# Nanobody variants against the rat polymeric immunoglobulin receptor

An exposed isoleucine lay at the centre of this site on an Ig-like V-type domain of the rat polymeric immunoglobulin receptor, in a strand offering both nonpolar side chains and backbone hydrogen bonds. All structures and binding outcomes here were computed, with no affinity measurements behind them.

Target sequence: NDTHVYTKDIGRTVTIECRFKEGNAHSKKSLCKKRGEACEVVIDSTEYVDPSYKDRAILFMKGTSRDIFYVNISHLIPSDAGLYVCQAGEGPSADKNNADLQV

Starting nanobody (VHH): QLQLVESGGGLVQAGGSLRLSCTASGSTNDWGWFRQGPGKEREFVAVIYGSGGTTYYVDSVKGRFTISRDNAKNTLYLQMNSLKSEDTAVYYCAASDPGVNLLKYWGKGTRVTVSS

Predicted starting complex, target first:
Amino acid sequence: NDTHVYTKDIGRTVTIECRFKEGNAHSKKSLCKKRGEACEVVIDSTEYVDPSYKDRAILFMKGTSRDIFYVNISHLIPSDAGLYVCQAGEGPSADKNNADLQV
Amino acid sequence: QLQLVESGGGLVQAGGSLRLSCTASGSTNDWGWFRQGPGKEREFVAVIYGSGGTTYYVDSVKGRFTISRDNAKNTLYLQMNSLKSEDTAVYYCAASDPGVNLLKYWGKGTRVTVSS
Repeated sequence: NDTHVYTKDIGRTVTIECRFKEGNAHSKKSLCKKRGEACEVVIDSTEYVDPSYKDRAILFMKGTSRDIFYVNISHLIPSDAGLYVCQAGEGPSADKNNADLQV
Repeated sequence: QLQLVESGGGLVQAGGSLRLSCTASGSTNDWGWFRQGPGKEREFVAVIYGSGGTTYYVDSVKGRFTISRDNAKNTLYLQMNSLKSEDTAVYYCAASDPGVNLLKYWGKGTRVTVSS
């Protein structure tokens, strides 16, 4: 539920950690980027990846922890900056937390 | 269904080198190495992206480790040079299905012990 701030230079790489409370082992995991009221999915656990991130983003789970996943985004460009939302589950009841990426 | 088998681990003195291998039972897209030290959480080490072959490393291994792949042999490598005691860990290979960026397949790991 906290907003974690990541500061990286253009061309560098960030690993965003998405940590949730227990009970999300089977929930869909996703990272989306806020654009106004909408949150556009960057990558998720159903194997979707946004075309603009296809060659520079990967998603992986933390080893034995089923409530933590990571998204590594490489070759950062200025338009990558912004507010990202980590989600476990879907709809209004989804567990969410924020990552603020400064490039 | 994709199976990954690591090999090449062992005991080595600080400053030494090891080469790890990971053989996949089929084609992959993104392919990488992770490690878990004693009492620590698993951490990212290096990845090769399927498209273009671009590589990325965690800062602590840059200049010392080199990731590479041989697609004809379905094998991923990690050349580890200038090893330090903090490199002691179980090293895991992870991979995604073709066309996919989710690393969902994991090997059982190979142990690297770096002695001082």

Numbering runs sequentially along each chain and follows no antibody scheme. In the starting model, that isoleucine, target I58, touched binder D30, V47, Y49 and N101. The binder's CDR3 loop ran alongside target L59, while CDR2 lay near target D55. Each design was compared with the template, meaning the best design up to that point.

## 1. G99S/N101E

The CDR3 double mutation G99S/N101E weakened predicted binding. Binder G99 had made no lasting contact, whereas N101 had touched target I58 and hydrogen-bonded to the backbone of A57 and L59. The variant could not be placed reliably. Glutamate cannot normally donate a side-chain hydrogen bond as asparagine does, a possible cause, but the mutations were not tested separately. The starting design remained the template.

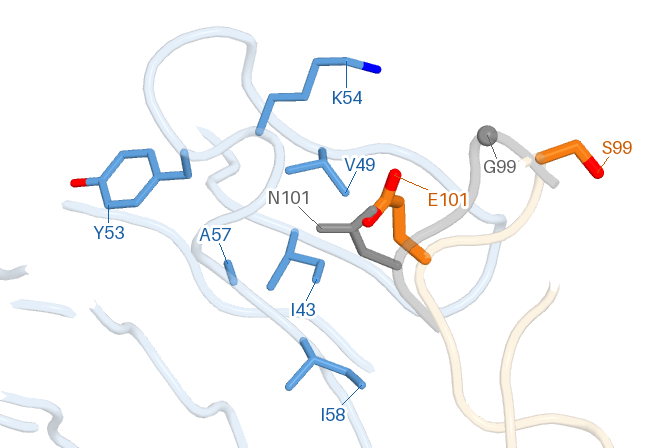
G99S/N101E near target I43, V49, K54, A57 and I58, with old side chains in gray, new ones in orange and target residues in blue. These views use one predicted model apiece and draw its polar contacts as dashes; some don't hold up in repeat predictions, and the text doesn't count them.

## 2. T54S

Predicted binding was stronger with T54S, in CDR2. The threonine had only grazed target H75, and serine, which keeps the hydroxyl but lacks the methyl group, had no persistent partner on the target. The contacts did not explain the gain. T54S entered the template.

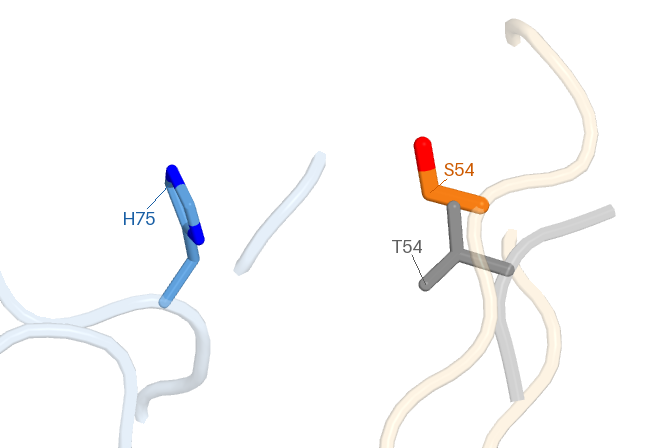
T54S beside target H75.

## 3. Y56D

Y56D, in the strand following CDR2, strengthened predicted binding and was carried forward. Tyrosine had rested against target S74 and H75; aspartate lay against T13 and S74 and hydrogen-bonded to them. Nearby, binder Y49 exchanged a hydrogen bond to the target A57 backbone for one to S74, and binder S54 gained one to the target D55 backbone. A compact acceptor probably suited the hydroxyls of T13 and S74 better than a bulky ring, and may have let CDR2 settle closer.

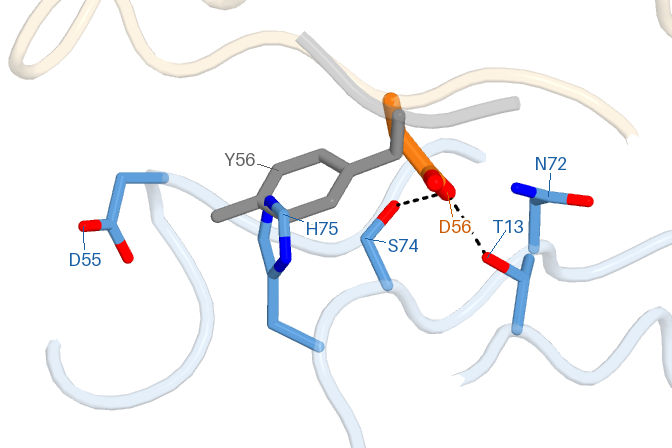
Y56D with target T13, D55, N72, S74 and H75.

## 4. S51H

S51H left predicted binding about the same, so the template kept serine. This CDR2 residue had touched target K54 and D55, while histidine reached only K54. The position apparently had room for a ring but gained nothing from it.

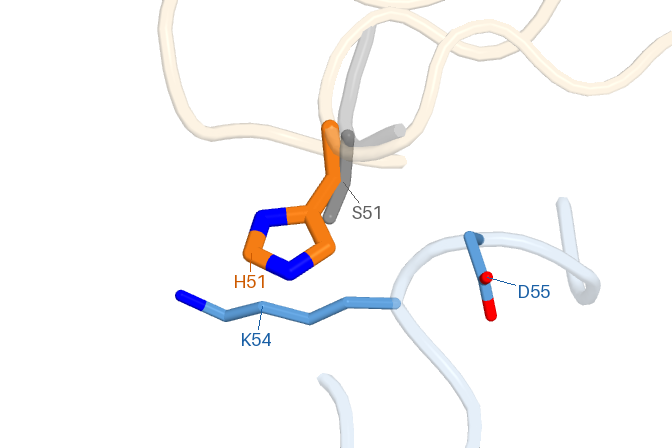
S51H next to target K54 and D55.

## 5. L103V

With L103V in CDR3, predicted binding was far weaker, and leucine stayed. Valine preserved the contact with target I58 and the main-chain hydrogen bond to L59, and even added a contact with F60, so the local contacts did not explain the loss. Farther away, binder Y49 lost its packing against target A57 and S74, and binder S54 its bond to target D55. The shorter, beta-branched side chain may have changed how the whole binder sat.

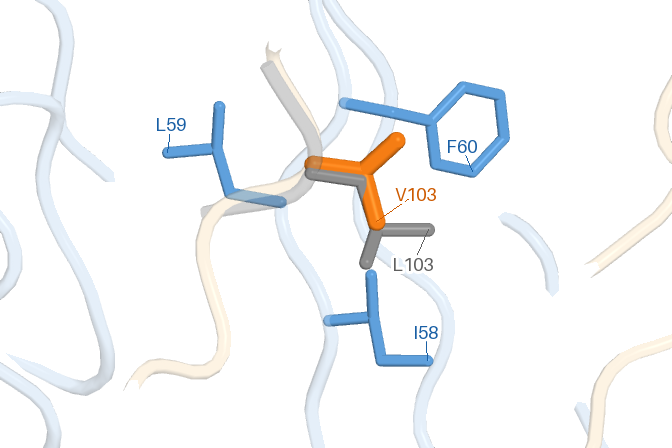
L103V against target I58, L59 and F60.

## 6. N101Y

N101Y made predicted binding much weaker and was dropped. Asparagine had nestled against target V49 and hydrogen-bonded to the backbone of K54 and A57. Tyrosine kept the main-chain bond with target L59 and spread over I43, E47, Y48 and V49, but lost the amide's bonds. The salt bridge from binder K104 to target E47 also disappeared. Broader packing seemed a poor substitute for well-placed polar contacts.

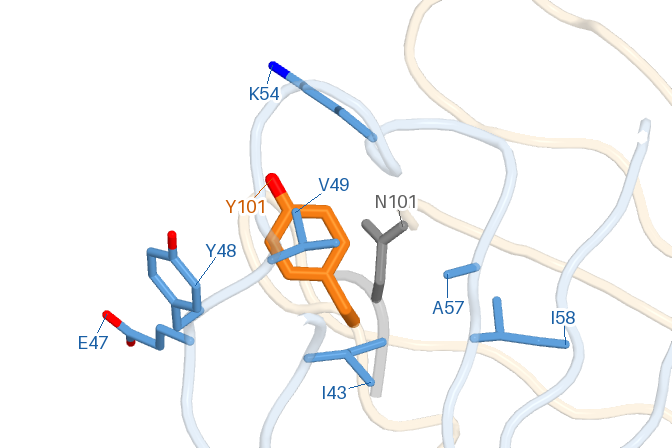
N101Y among target I43, E47, Y48, V49, K54 and A57.

## 7. Y49T

A large drop in predicted binding followed the CDR2 mutation Y49T. Tyrosine had stretched across target D55, R56, A57, I58 and S74, hydrogen-bonding to S74 and the R56 backbone. Threonine touched only I58, and binder S54 lost its bond to target D55. Although threonine also carries a hydroxyl, it was probably too short to span this surface, and new contacts elsewhere did not compensate. Y49 was retained.

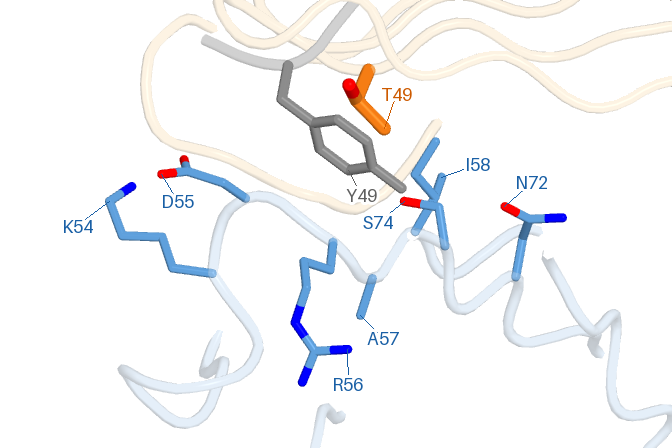
Y49T with target D55, R56, A57, I58 and S74.

## 8. N101L

The N101L design was predicted to bind far more weakly than the template and was set aside. Leucine is close to asparagine in size, but its side chain cannot hydrogen-bond. It contacted target I43, E47, Y48 and V49, the bonds to K54 and A57 vanished, and its main chain paired with target T46 instead of L59. The binder shifted, and its Y49 lost the bond to target R56. This suggested that the amide helped hold the loop in register.

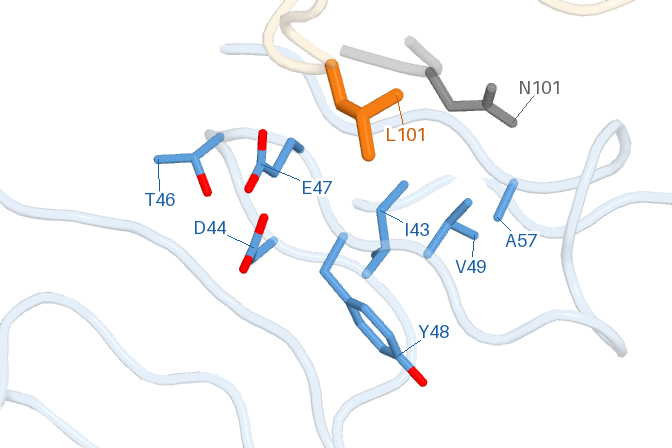
N101L near target I43, T46, E47, Y48, V49 and A57.

## 9. L103W

Predicted binding weakened sharply with L103W, leaving the template unchanged. Leucine had leaned on target I58 while its backbone paired with L59; with tryptophan, no dependable binding arrangement emerged. The indole may have been too bulky to fit beside the paired strand, although there were no trustworthy contacts to confirm this.

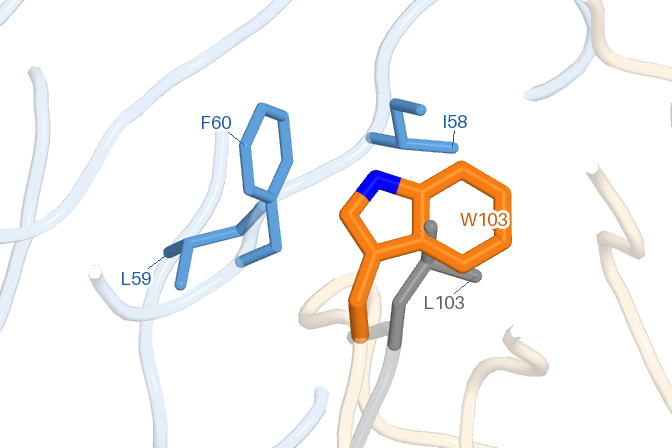
L103W, with the variant overlaid on the template's pose, beside target I58, L59 and F60.

## 10. V47I

Predicted binding was essentially unchanged by V47I, just before CDR2. Valine had only brushed target I58, and the longer isoleucine made fuller contact. That extra nonpolar packing brought no evident benefit, and the template kept valine.

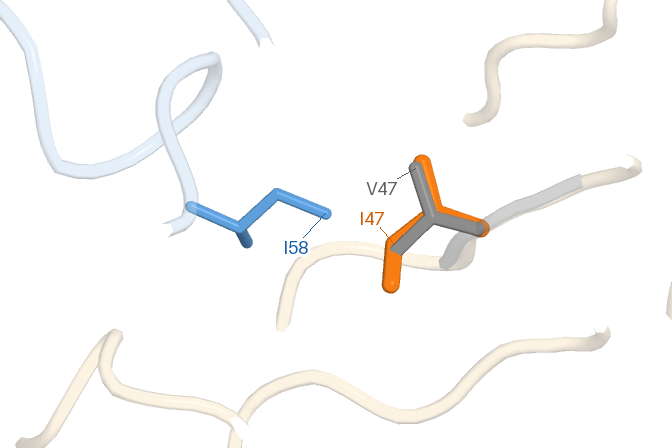
V47I facing target I58.

## 11. L103N

L103N gave much weaker predicted binding and was not kept. The variant's placement was too uncertain to tell what became of leucine's contacts with target I58 and L59. Asparagine has roughly the same size but is polar, so it probably made a poor partner for this hydrophobic patch.

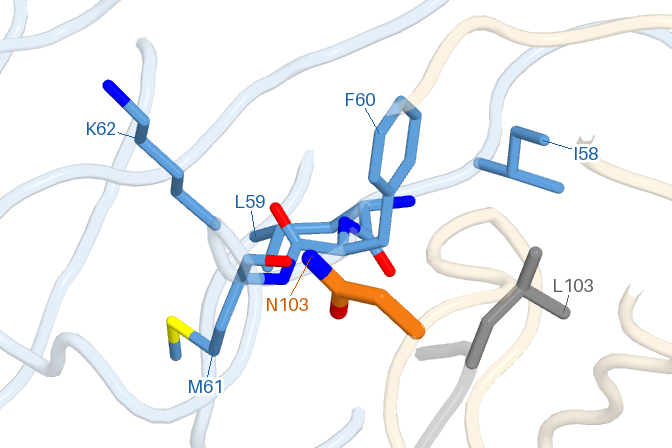
L103N, superimposed on the template's pose, along target I58 through K62.

## 12. N101V

N101V greatly weakened predicted binding, so asparagine remained. Valine touched target I43 and V49 but lost the hydrogen bonds to K54 and A57, as well as the main-chain pairing with L59. Binder K104 also lost its salt bridge to target E47. As with tyrosine and leucine, the missing amide was the likeliest cause.

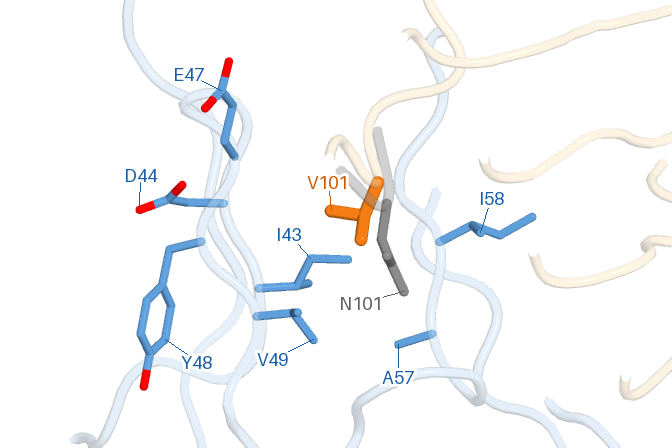
N101V with target I43, E47, V49, A57 and I58.

## 13. V100G

For V100G, in CDR3, predicted binding was far weaker. Valine had rested on target E47, and the glycine variant yielded no credible pose. Removing the side chain may have cost that packing and also loosened the loop immediately before binder N101. The template kept V100.

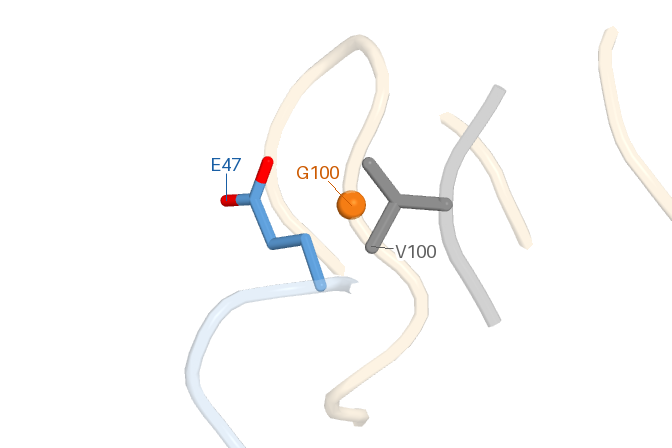
V100G beside target E47.

## 14. D56L

Much weaker predicted binding came with D56L, and aspartate was retained. Leucine still touched target S74 but could not reproduce the hydrogen bonds to T13 and S74. The contacts that had arrived with aspartate, from binder Y49 to target S74 and from binder S54 to target D55, went too. Together with design 3, this suggested that a small hydrogen-bonding group here supported the neighbouring CDR2 contacts.

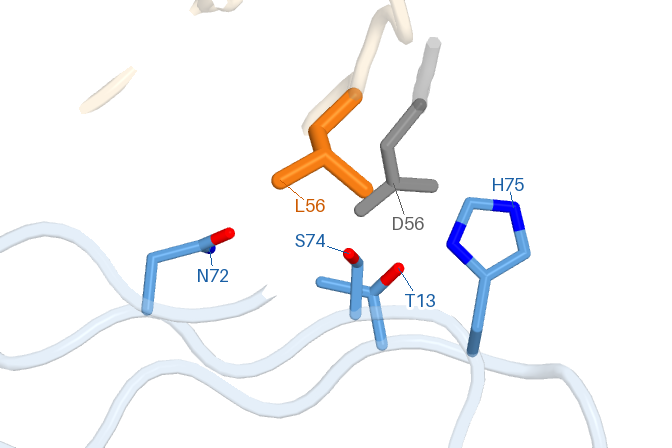
D56L near target T13, N72, S74 and H75.

## 15. L103T

L103T was also predicted to bind much more weakly and was discarded. Where leucine had sat against target I58 and paired with L59, the threonine variant had no well-defined position. Threonine combines valine's branching with a polar hydroxyl. Across the substitutions tried here, both the shape and the nonpolar character of leucine appeared to matter.

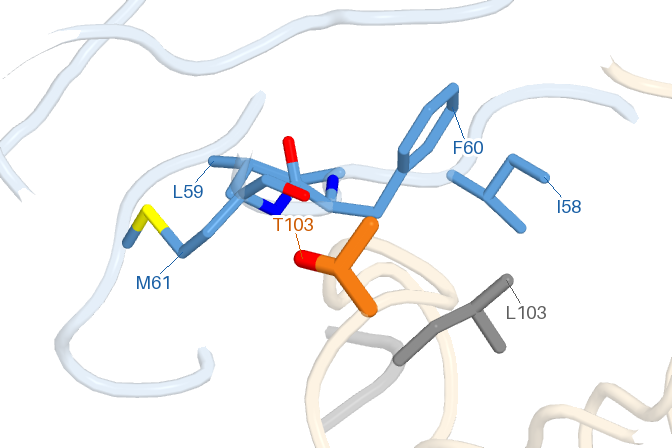
L103T, placed on the template's pose, with target I58, L59, F60 and M61.

## 16. T55E/L102V

Together, T55E/L102V produced stronger predicted binding, and both joined the template. In CDR2, glutamate kept the backbone hydrogen bond that threonine had made to target H75. In CDR3, valine maintained leucine's contact with target L59 and added S45. The gain came even though binder K104 lost its salt bridge to target E47. Valine may have fitted more snugly, but neither mutation was tested alone, so neither could be credited.

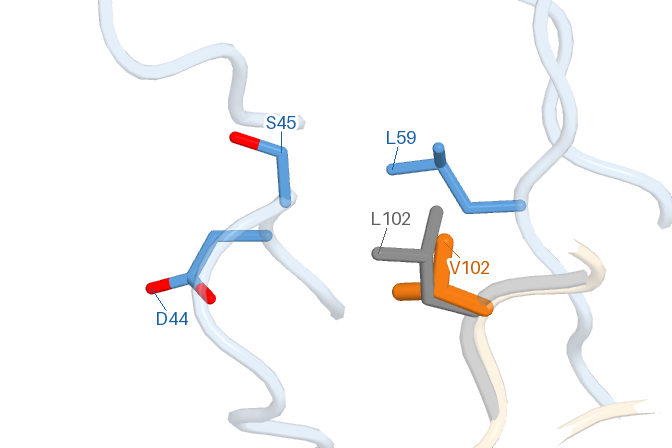
L102V with target D44, S45 and L59.

## 17. Y49D

Y49D left predicted binding far weaker, and the template kept tyrosine. Aspartate only skimmed target D55 and I58, giving up the ring's broad packing and the hydrogen bonds to R56 and S74. The binder moved, and its S51 and S54 lost their contacts around target K54 and D55. Repulsion from D55 may have contributed, but neutral threonine had also fared badly, pointing to the loss of tyrosine's reach as the shared cause.

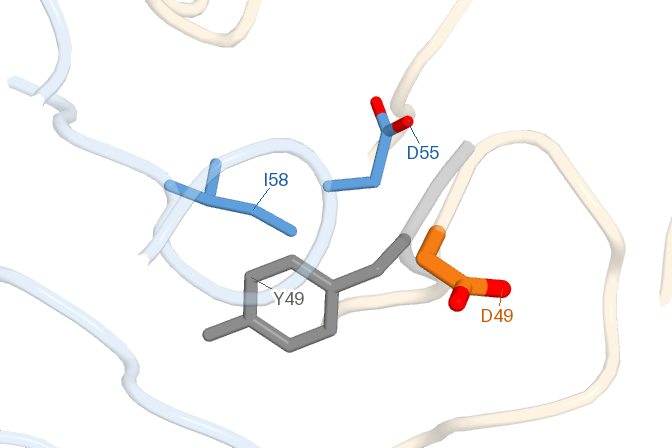
Y49D, with the template overlaid on the new pose, near target D55 and I58.

## The final design and what the target favors

Design 16 was the best overall, carrying T54S/T55E/Y56D/L102V. Its predicted binding was far stronger than that of the starting design, and its interface was modelled with confidence.

Final sequence: QLQLVESGGGLVQAGGSLRLSCTASGSTNDWGWFRQGPGKEREFVAVIYGSGGSEDYVDSVKGRFTISRDNAKNTLYLQMNSLKSEDTAVYYCAASDPGVNVLKYWGKGTRVTVSS

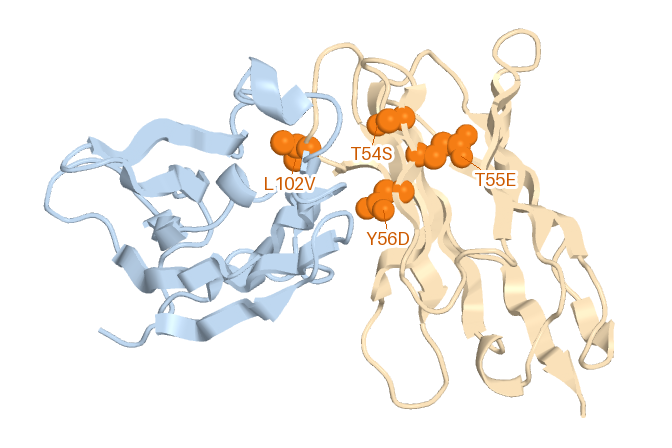
The final complex, with the target in pale blue, the binder in pale orange and side chains that differ from the start as orange spheres.

The predictions favored a CDR3 whose main chain paired with target L59 through binder positions 101 and 103. Position 101 called for asparagine, bonding to the backbone of target K54 and A57, and position 103 for leucine against target I58. Valine at 100 was preferred to glycine, while V102 and E55 were supported only as a pair.

Around CDR2, the predictions favored tyrosine at binder 49, spanning target D55 to I58 and reaching S74, a short acceptor such as aspartate at 56 for target T13 and S74, and serine over threonine at 54. Binder positions 47 and 51 tolerated the changes tried. Binder F34 and W106 covered target F60, and binder E41 and D59 formed salt bridges with target K62 and R12, respectively, though none of these was varied.

The changes to avoid, by these predictions, were nonpolar or aromatic residues at binder 56 and 101, short side chains at 49, glycine at 100, and polar, beta-branched or oversized residues at 103.